Q: What chemical problem does this site on bacterial ribosome-binding factor A pose for a nanobody?

A: The site is largely helical and mixes hydrophobic side chains with acidic, basic and neutral polar ones. A binder has to cover the greasy parts without leaving buried polar groups unpaired. All structures and outcomes here are computer predictions, not measurements.

Q: The target sequence is: MTNPRLSKIKHSQRESLLLHTIAPLFMQIMQDEPQLAGFTITRAELSPKKNSCVIFFHTLGGIKEFEDKRKILVLYKPSLRQALSKSIHGRYTPELRFAYDAQLDKQRRIDDLIDKLKEEGKL

The starting nanobody is: QVQLAESGGGLVQPGGSLRLSCSASGGIGFAIRMGWYRQAPGKQRELVASIPSKPRGFTNYADSVKGRFTISRDNVEKRVYLEMNNLKPEDTAVYYCNARDLTGKYWGQGTQVTVSS

Structure prediction before any mutation:
């Protein structure tokens, strides 16, 4: 019988582990793929069943750059899954999916507005 | 398990040419880079040339071999080649095929190249 609060903490810890594992691996890929230089991993979301993980990216060129270059990223999915499976003991490796982090764009627009208002003295 | 096998080494006169071949088996589809290293007696193993396993990326050469050596690959046959031209005595070494995935490096057994009169 699992405490629901502990289950949410373990889920979040798993997502953090996946992010920390994948981020250095992505940095290695970027050394070989200059076209991905504008990409930044922002977060990871693990499905409730833990069988799928979405890795979120932000790009300097926004969602258009992400969609244009997604094909390059997909070429490395088998390599990433193989490296991930060596790192995450005792569990099968979740299927990896890649997505653009639109939530980060929304937050940046809000932050930019706040900064502009501060410069104009309205905050 | 990735396994690499080199061939094409031998004895050659200065100014001569050799073509090294490396065949790969096992989980080579996870490799992101393949290449050639060499080690002369009493020296550290050094990069000679490397090539990305994916369609895009850059090919890298040691300065000492630029213009003389060419690395290439055949994705259908899962082979990597090193064309060595204008060989010099200082190119004498054991040449190792190398593959790198995101977790580590894999090495072949090596093939001897000797450049001597």
């Amino acid at each position: 019988m699992t405490n629901p609060r502990l289950s949410k903490i373990k889920h979040s810890q798993r997502e953090s582990l996946l992010l920390h594992t994948i981020a250095p691996l992505f940095m290695q890929i970027m050394q070989d793929e200059p076209q991905l230089a504008g990409f930044t991993i922002t977060r990871a979301e693990l499905s409730p069943k833990k069988n799928s993980c979405v890795i979120f990216f932000h790009t300097l060129g926004g969602i258009k750059e992400f969609e244009d270059k997604r094909k390059i990223l997909v070429l490395y999915k088998p390599s990433l899954r193989q490296a991930l499976s060596k790192s995450i003991h005792g569990r099968y490796t979740p299927e990896l999916r890649f997505a653009y982090d639109a939530q980060l764009d929304k937050q940046r627009r809000i932050d930019d507005l706040i900064d502009k208002l501060k410069e104009e003295g309205k905050l | 398990q990735v396994q690499l096998a080199e061939s094409g080494g031998g004895l050659v006169q200065p100014g001569g040419s050799l073509r090294l071949s490396c065949s790969a088996s096992g989980g080579i589809g996870f490799a992101i880079r393949m290449g050639w290293y060499r080690q002369a007696p009493g020296k550290q193993r050094e990069l000679v040339a490397s090539i990305p396993s994916k369609p895009r990326g850059f090919t890298n050469y040691a300065d000492s071999v630029k213009g003389r050596f060419t690395i290439s690959r055949d994705n259908v046959e899962k082979r990597v080649y090193l064309e060595m031209n204008n060989l010099k005595p200082e190119d004498t070494a054991v040449y190792y095929c190398n593959a790198r995935d995101l977790t580590g490096k894999y090495w072949g057994q090596g093939t001897q190249v000797t450049v001597s009169s």

How are the mutants compared?

A: Each is made from, and judged against, the parent sequence, meaning the best design so far. Numbering runs sequentially along each chain and follows no antibody scheme. Every change is in the binder.

Q: True or false: changing aspartate 101 to asparagine, in CDR3, weakens predicted binding.

A: True, and by a lot. Asp101 hydrogen-bonds to the target's Gln82, whereas the mutant has no reliable docking position. Asparagine is similar in size but neutral, which suggests that the carboxylate itself matters.

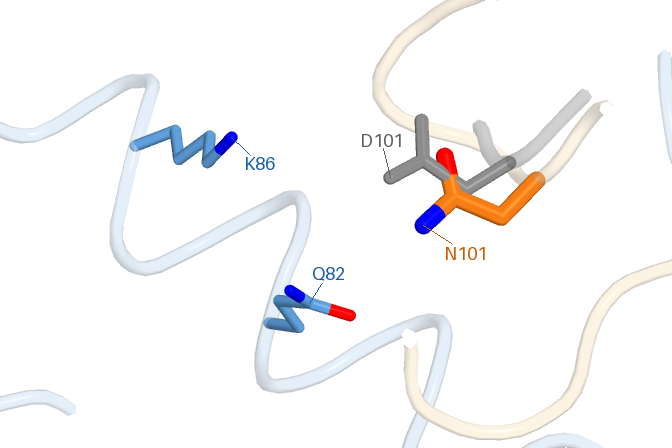
Aspartate 101 to asparagine near the target's Gln82 and Lys86, with the old side chain gray, the new one orange and target residues blue. Only one of the repeated predictions is pictured each time, with dashes for its possible hydrogen bonds; only those that persist from model to model count as bonds in the text.

Q: What's the likely effect of tyrosine 106 to leucine, also in CDR3?

A: Likely a loss in binding. Tyr106 hydrogen-bonds to the target's Lys86, which a leucine side chain cannot do. This mutant cannot be placed with confidence either, so it is unclear whether the hydroxyl or the ring is missed.

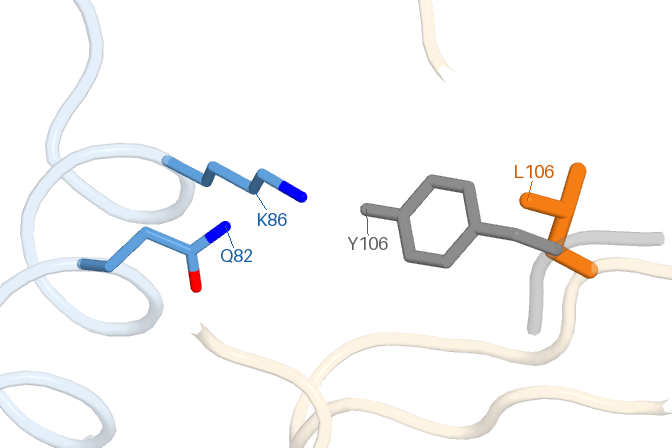
Tyrosine 106 to leucine, with the target's Gln82 and Lys86.

Q: Does alanine 31 to leucine, in CDR1, strengthen predicted binding?

A: Yes, it does, and Leu31 joins the parent sequence. Alanine makes no consistent contact, and leucine only grazes the target's Ser79, so the contacts don't explain the gain. The bond from the binder's Tyr106 to the target's Lys86 disappears, so it seems dispensable.

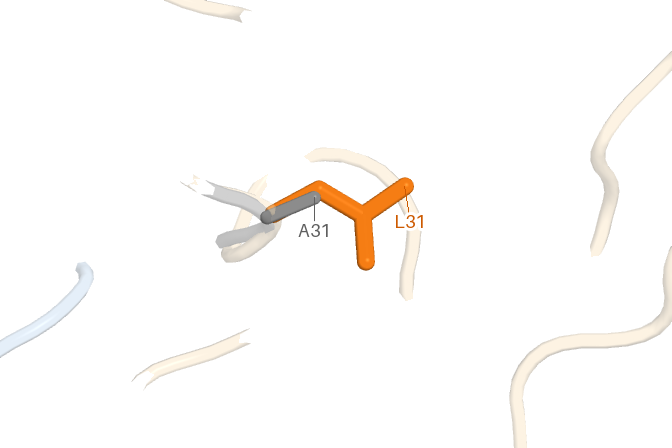
Alanine 31 to leucine, with no target residue near enough to draw.

Q: Compare proline 55 to serine, in CDR2, with the parent sequence: which is predicted to bind more tightly?

A: The mutant, by a wide margin, so Ser55 is carried forward. Proline rests against the target's Leu75, while serine hydrogen-bonds to the target's Glu33. The binder's Arg56 also leaves the target's Ile72. The loop may settle differently without proline's rigid ring, though this mutant alone cannot separate that from the new bond.

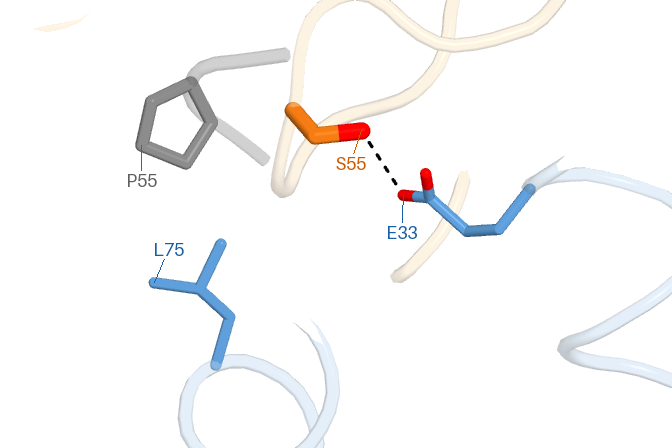
Proline 55 to serine, with the target's Glu33 and Leu75.

Q: True or false: phenylalanine 30 to leucine, in CDR1, weakens predicted binding.

A: True, it becomes weaker. Both residues lie against the target's Pro78 and Gln82 and bond through the backbone to its Ser79. However, the binder's Asp101 loses its bond to Gln82. A flat ring may hold that glutamine in place better.

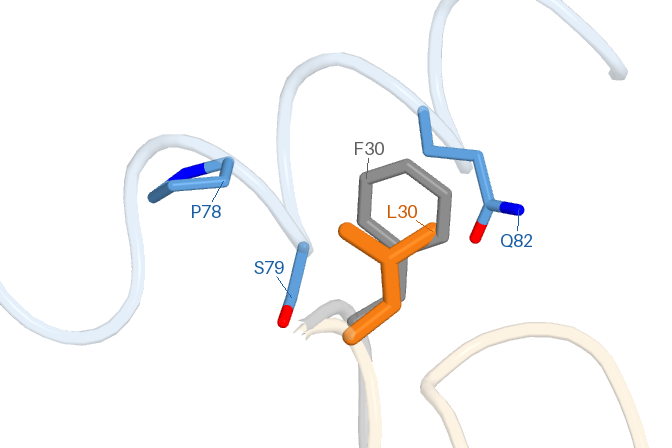
Phenylalanine 30 to leucine, with the target's Pro78, Ser79 and Gln82.

Q: What's the likely effect of glycine 29 to glutamate, next door?

A: Likely a gain in binding, and Glu29 enters the parent sequence. Either residue just brushes the target's Pro78 and Ser79, so no new contact accounts for it. Replacing flexible glycine might steady CDR1.

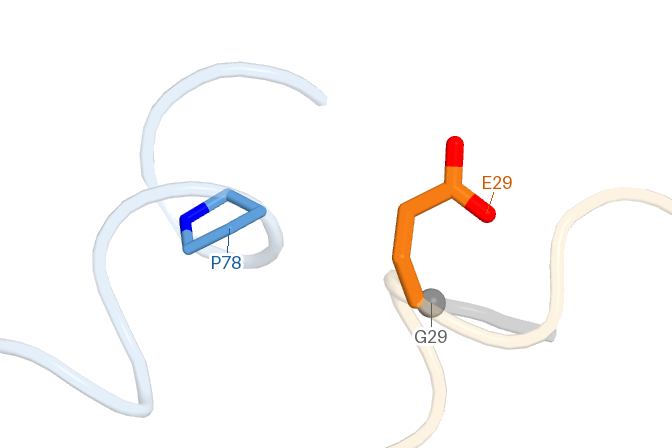
Glycine 29 to glutamate, with the target's Pro78.

Q: Does arginine 33 to lysine, in CDR1, strengthen predicted binding?

A: No, it stays about the same, and Arg33 remains. Both form a salt bridge with the target's Asp32, which the binder's Phe58 also contacts in the mutant. Either positive group seems adequate.

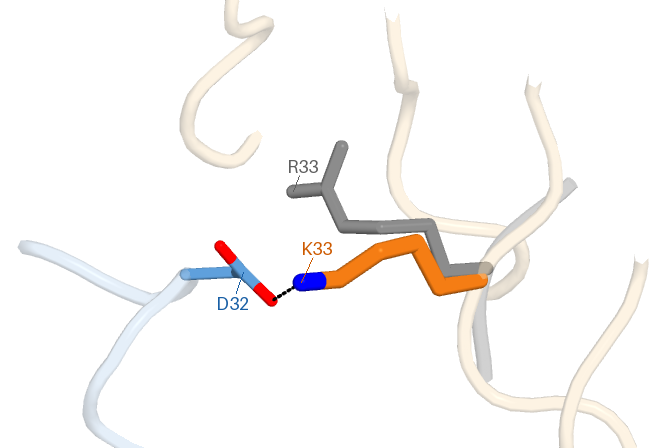
Arginine 33 to lysine, with the target's Asp32.

Q: Which is predicted to bind more tightly, phenylalanine 30 to tyrosine or the parent sequence?

A: Neither; they look equivalent, so Phe30 stays. Tyrosine keeps the same contacts with the target's Pro78, Ser79 and Gln82. Set beside the leucine result, this points to the aromatic ring as the useful feature.

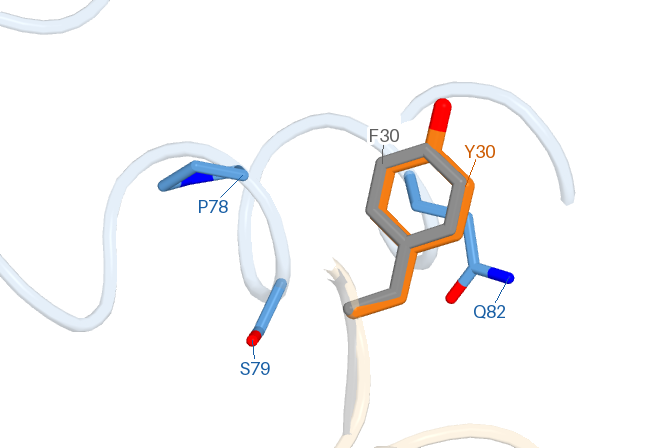
Phenylalanine 30 to tyrosine, with the target's Pro78, Ser79 and Gln82.

Q: True or false: phenylalanine 58 to tyrosine, in CDR2, weakens predicted binding.

A: False; it barely shifts. Phenylalanine skims the target's Asp32 and Pro34, while tyrosine sits against Pro34 and adds a hydrogen bond between its backbone and that of Asp32. The closer contact brings no evident benefit, and Phe58 is kept.

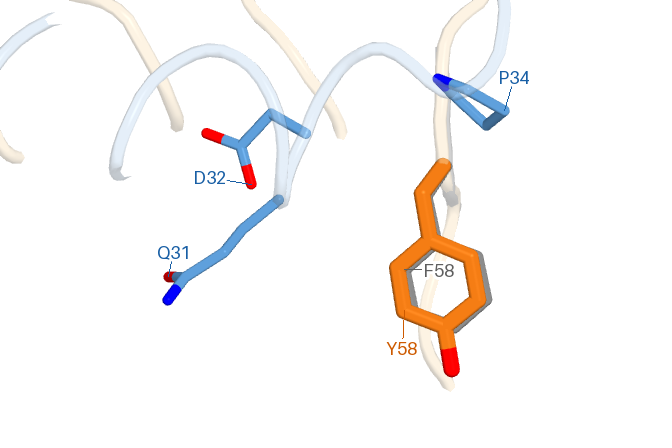
Phenylalanine 58 to tyrosine, with the target's Gln31, Asp32 and Pro34.

Q: What's the likely effect of proline 52 to alanine, also in CDR2?

A: Likely no real change in binding, so Pro52 stays. Proline hardly reaches the target's Asp32, and alanine packs against it. A methyl group probably has little to offer a charged partner.

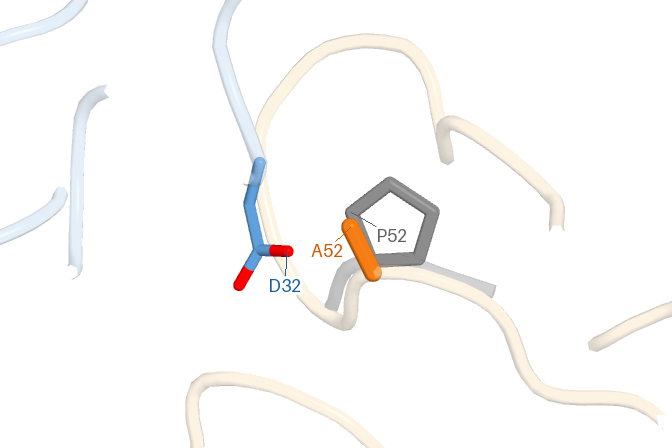
Proline 52 to alanine, with the target's Asp32.

Q: Does threonine 103 to aspartate, in CDR3, strengthen predicted binding?

A: No, it gets weaker. Threonine packs against the target's Ala83 and Lys86 and hydrogen-bonds to the lysine. Aspartate keeps the packing and forms a salt bridge there, but the binder's Asp101 loses the target's Gln82. Two nearby carboxylates may repel each other, costing more than the bridge returns.

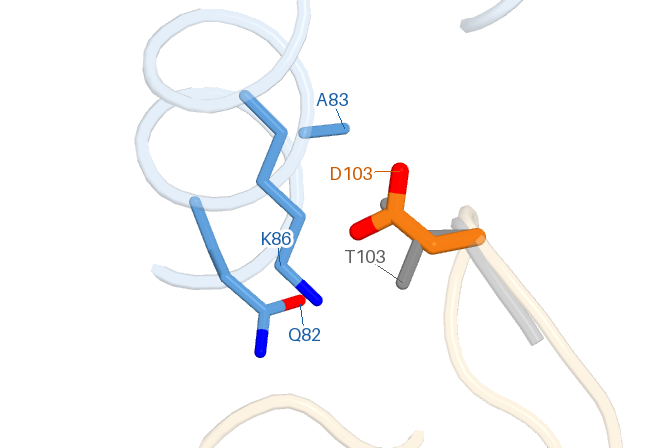
Threonine 103 to aspartate, with the target's Gln82, Ala83 and Lys86.

Q: Compare isoleucine 32 to valine, in CDR1, with the parent sequence: which has the tighter predicted binding?

A: Neither stands out, and Ile32 is retained. Both lean on the target's Tyr76, so a hydrophobic side chain one carbon shorter apparently suffices.

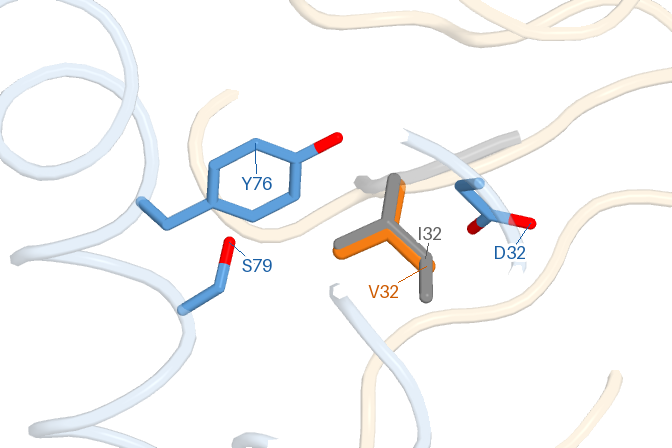
Isoleucine 32 to valine, with the target's Asp32, Tyr76 and Ser79.

Q: True or false: serine 55 to alanine weakens predicted binding.

A: False; it holds about level, and Ser55 stays. Alanine gives up the hydrogen bond to the target's Glu33, touching that residue and its Gln35, Ile72, Leu75 and Tyr76 only lightly. The earlier gain therefore probably comes from replacing proline with a small residue, more than from the hydroxyl.

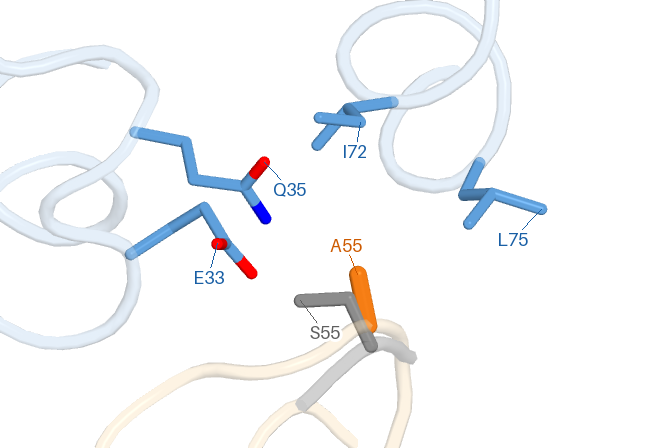
Serine 55 to alanine, with the target's Glu33, Gln35, Ile72 and Leu75.

Q: What's the likely effect of isoleucine 32 to glutamine?

A: Likely a large loss in binding. Glutamine still contacts the target's Tyr76 and adds a hydrogen bond to the target's Asp32. But the binder's Lys54 switches its bond from the backbone of the target's Leu75 to Ser79, and the binder's Asp101 loses Gln82. A polar amide in this hydrophobic spot seems to unsettle the wider interface.

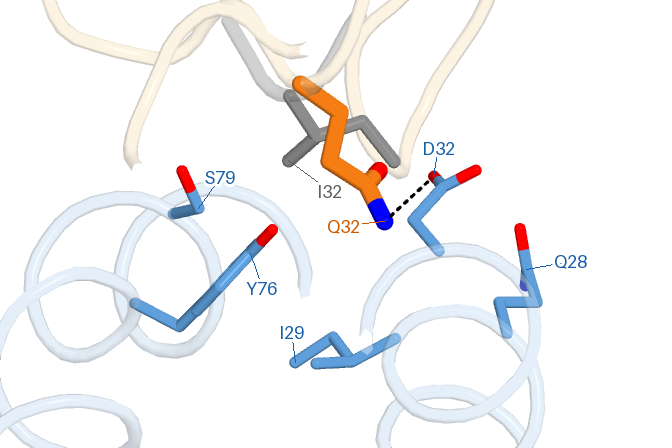
Isoleucine 32 to glutamine, with the target's Gln28, Ile29, Asp32, Tyr76 and Ser79.

Q: Does leucine 102 to phenylalanine, in CDR3, strengthen predicted binding?

A: No, it stays about the same, and Leu102 remains. Leucine nestles among the target's Leu25, Gln28, Ile29, Ser79, Leu80 and Ala83, and phenylalanine also reaches its Tyr76. The binder's Lys54 gains a bond to Ser79, and its Phe58 meets the target's Asp32. The pocket seems to accept extra bulk without rewarding it.

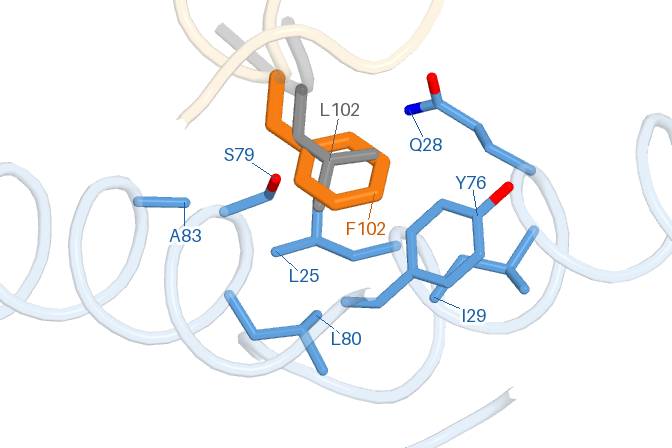
Leucine 102 to phenylalanine, with the target's Leu25, Gln28, Ile29, Tyr76, Ser79, Leu80 and Ala83.

Q: Which is predicted to bind more tightly, leucine 102 to isoleucine or the parent sequence?

A: The parent sequence. Isoleucine touches the same pocket residues as leucine, and the binder's Ile32 and Arg33 gain contacts with the target's Asp32. Yet the binder's Asp101 loses its bond to Gln82, and its Thr103 stops packing against Lys86. Branching next to the backbone, which leucine and phenylalanine lack, may displace these CDR3 neighbors.

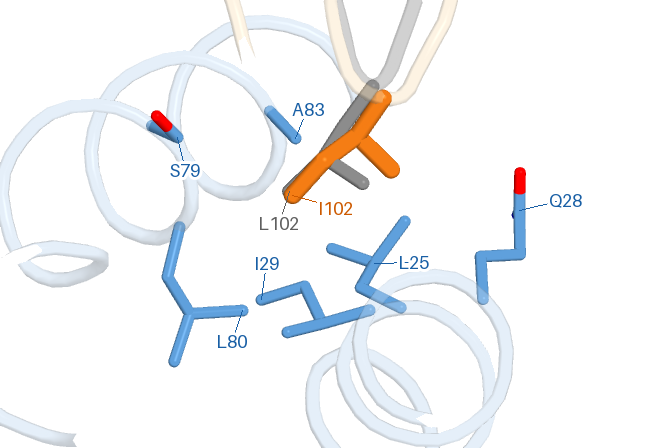
Leucine 102 to isoleucine, with the target's Leu25, Gln28, Ile29, Ser79, Leu80 and Ala83.

Q: True or false: threonine 103 to arginine weakens predicted binding.

A: True, it becomes weaker. Arginine keeps threonine's contact with the target's Ala83 but loses both the packing and the hydrogen bond with Lys86, plausibly because like charges repel. With aspartate also faring worse, a small neutral residue seems to suit this position.

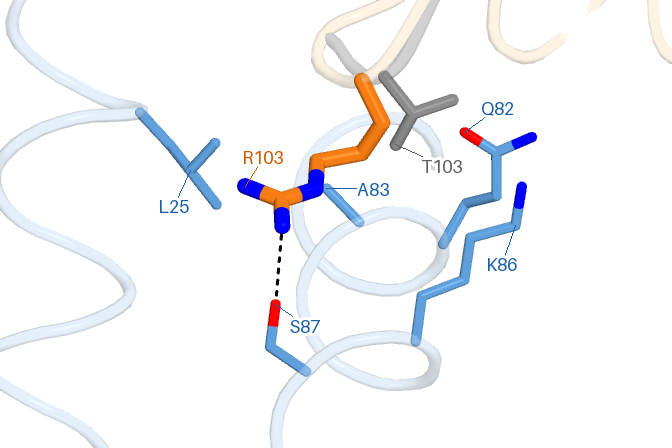
Threonine 103 to arginine, with the target's Leu25, Gln82, Ala83, Lys86 and Ser87.

Q: Which design comes out best overall?

A: The one combining alanine 31 to leucine, proline 55 to serine and glycine 29 to glutamate. It is predicted to bind far better than the starting nanobody, with a confidently modelled interface.

Its sequence is: QVQLAESGGGLVQPGGSLRLSCSASGGIEFLIRMGWYRQAPGKQRELVASIPSKSRGFTNYADSVKGRFTISRDNVEKRVYLEMNNLKPEDTAVYYCNARDLTGKYWGQGTQVTVSS

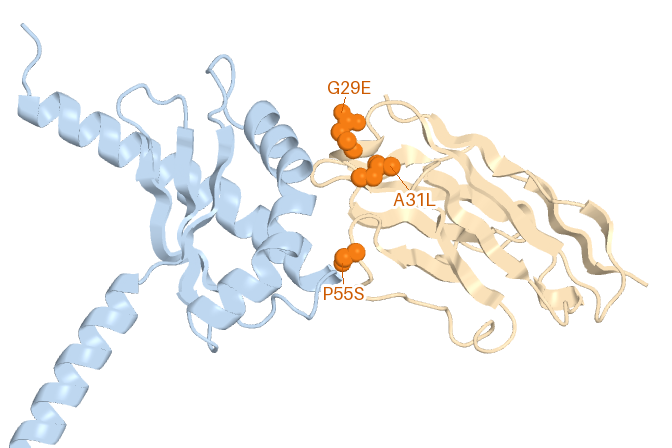
The whole final complex, with the target pale blue, the binder pale orange and side chains that differ from the start as orange spheres.

Q: What does this target want from a binder?

A: The predictions favor leucine or phenylalanine at binder position 102 to fill the pocket, an aromatic ring at 30 against the target's Pro78 and Gln82, and isoleucine or valine at 32 against its Tyr76. Around these, they favor aspartate at 101 for the target's Gln82, threonine at 103 for its Lys86, and a positive charge at 33 for its Asp32. The binder's Arg100, bonded to the target's Gln28 and Asp32, and its Lys54, against Leu75 and Tyr76, complete the interface, though neither is varied here. At the margins, the predictions favor serine or alanine at 55, leucine at 31, glutamate at 29 and tyrosine over leucine at 106.

They disfavor proline at 55, leucine at 30, glutamine at 32, asparagine at 101, isoleucine at 102 and either charge at 103. Several mutants with weaker predicted binding lose the bond from the binder's Asp101 to the target's Gln82, so preserving it looks more valuable than adding a contact elsewhere.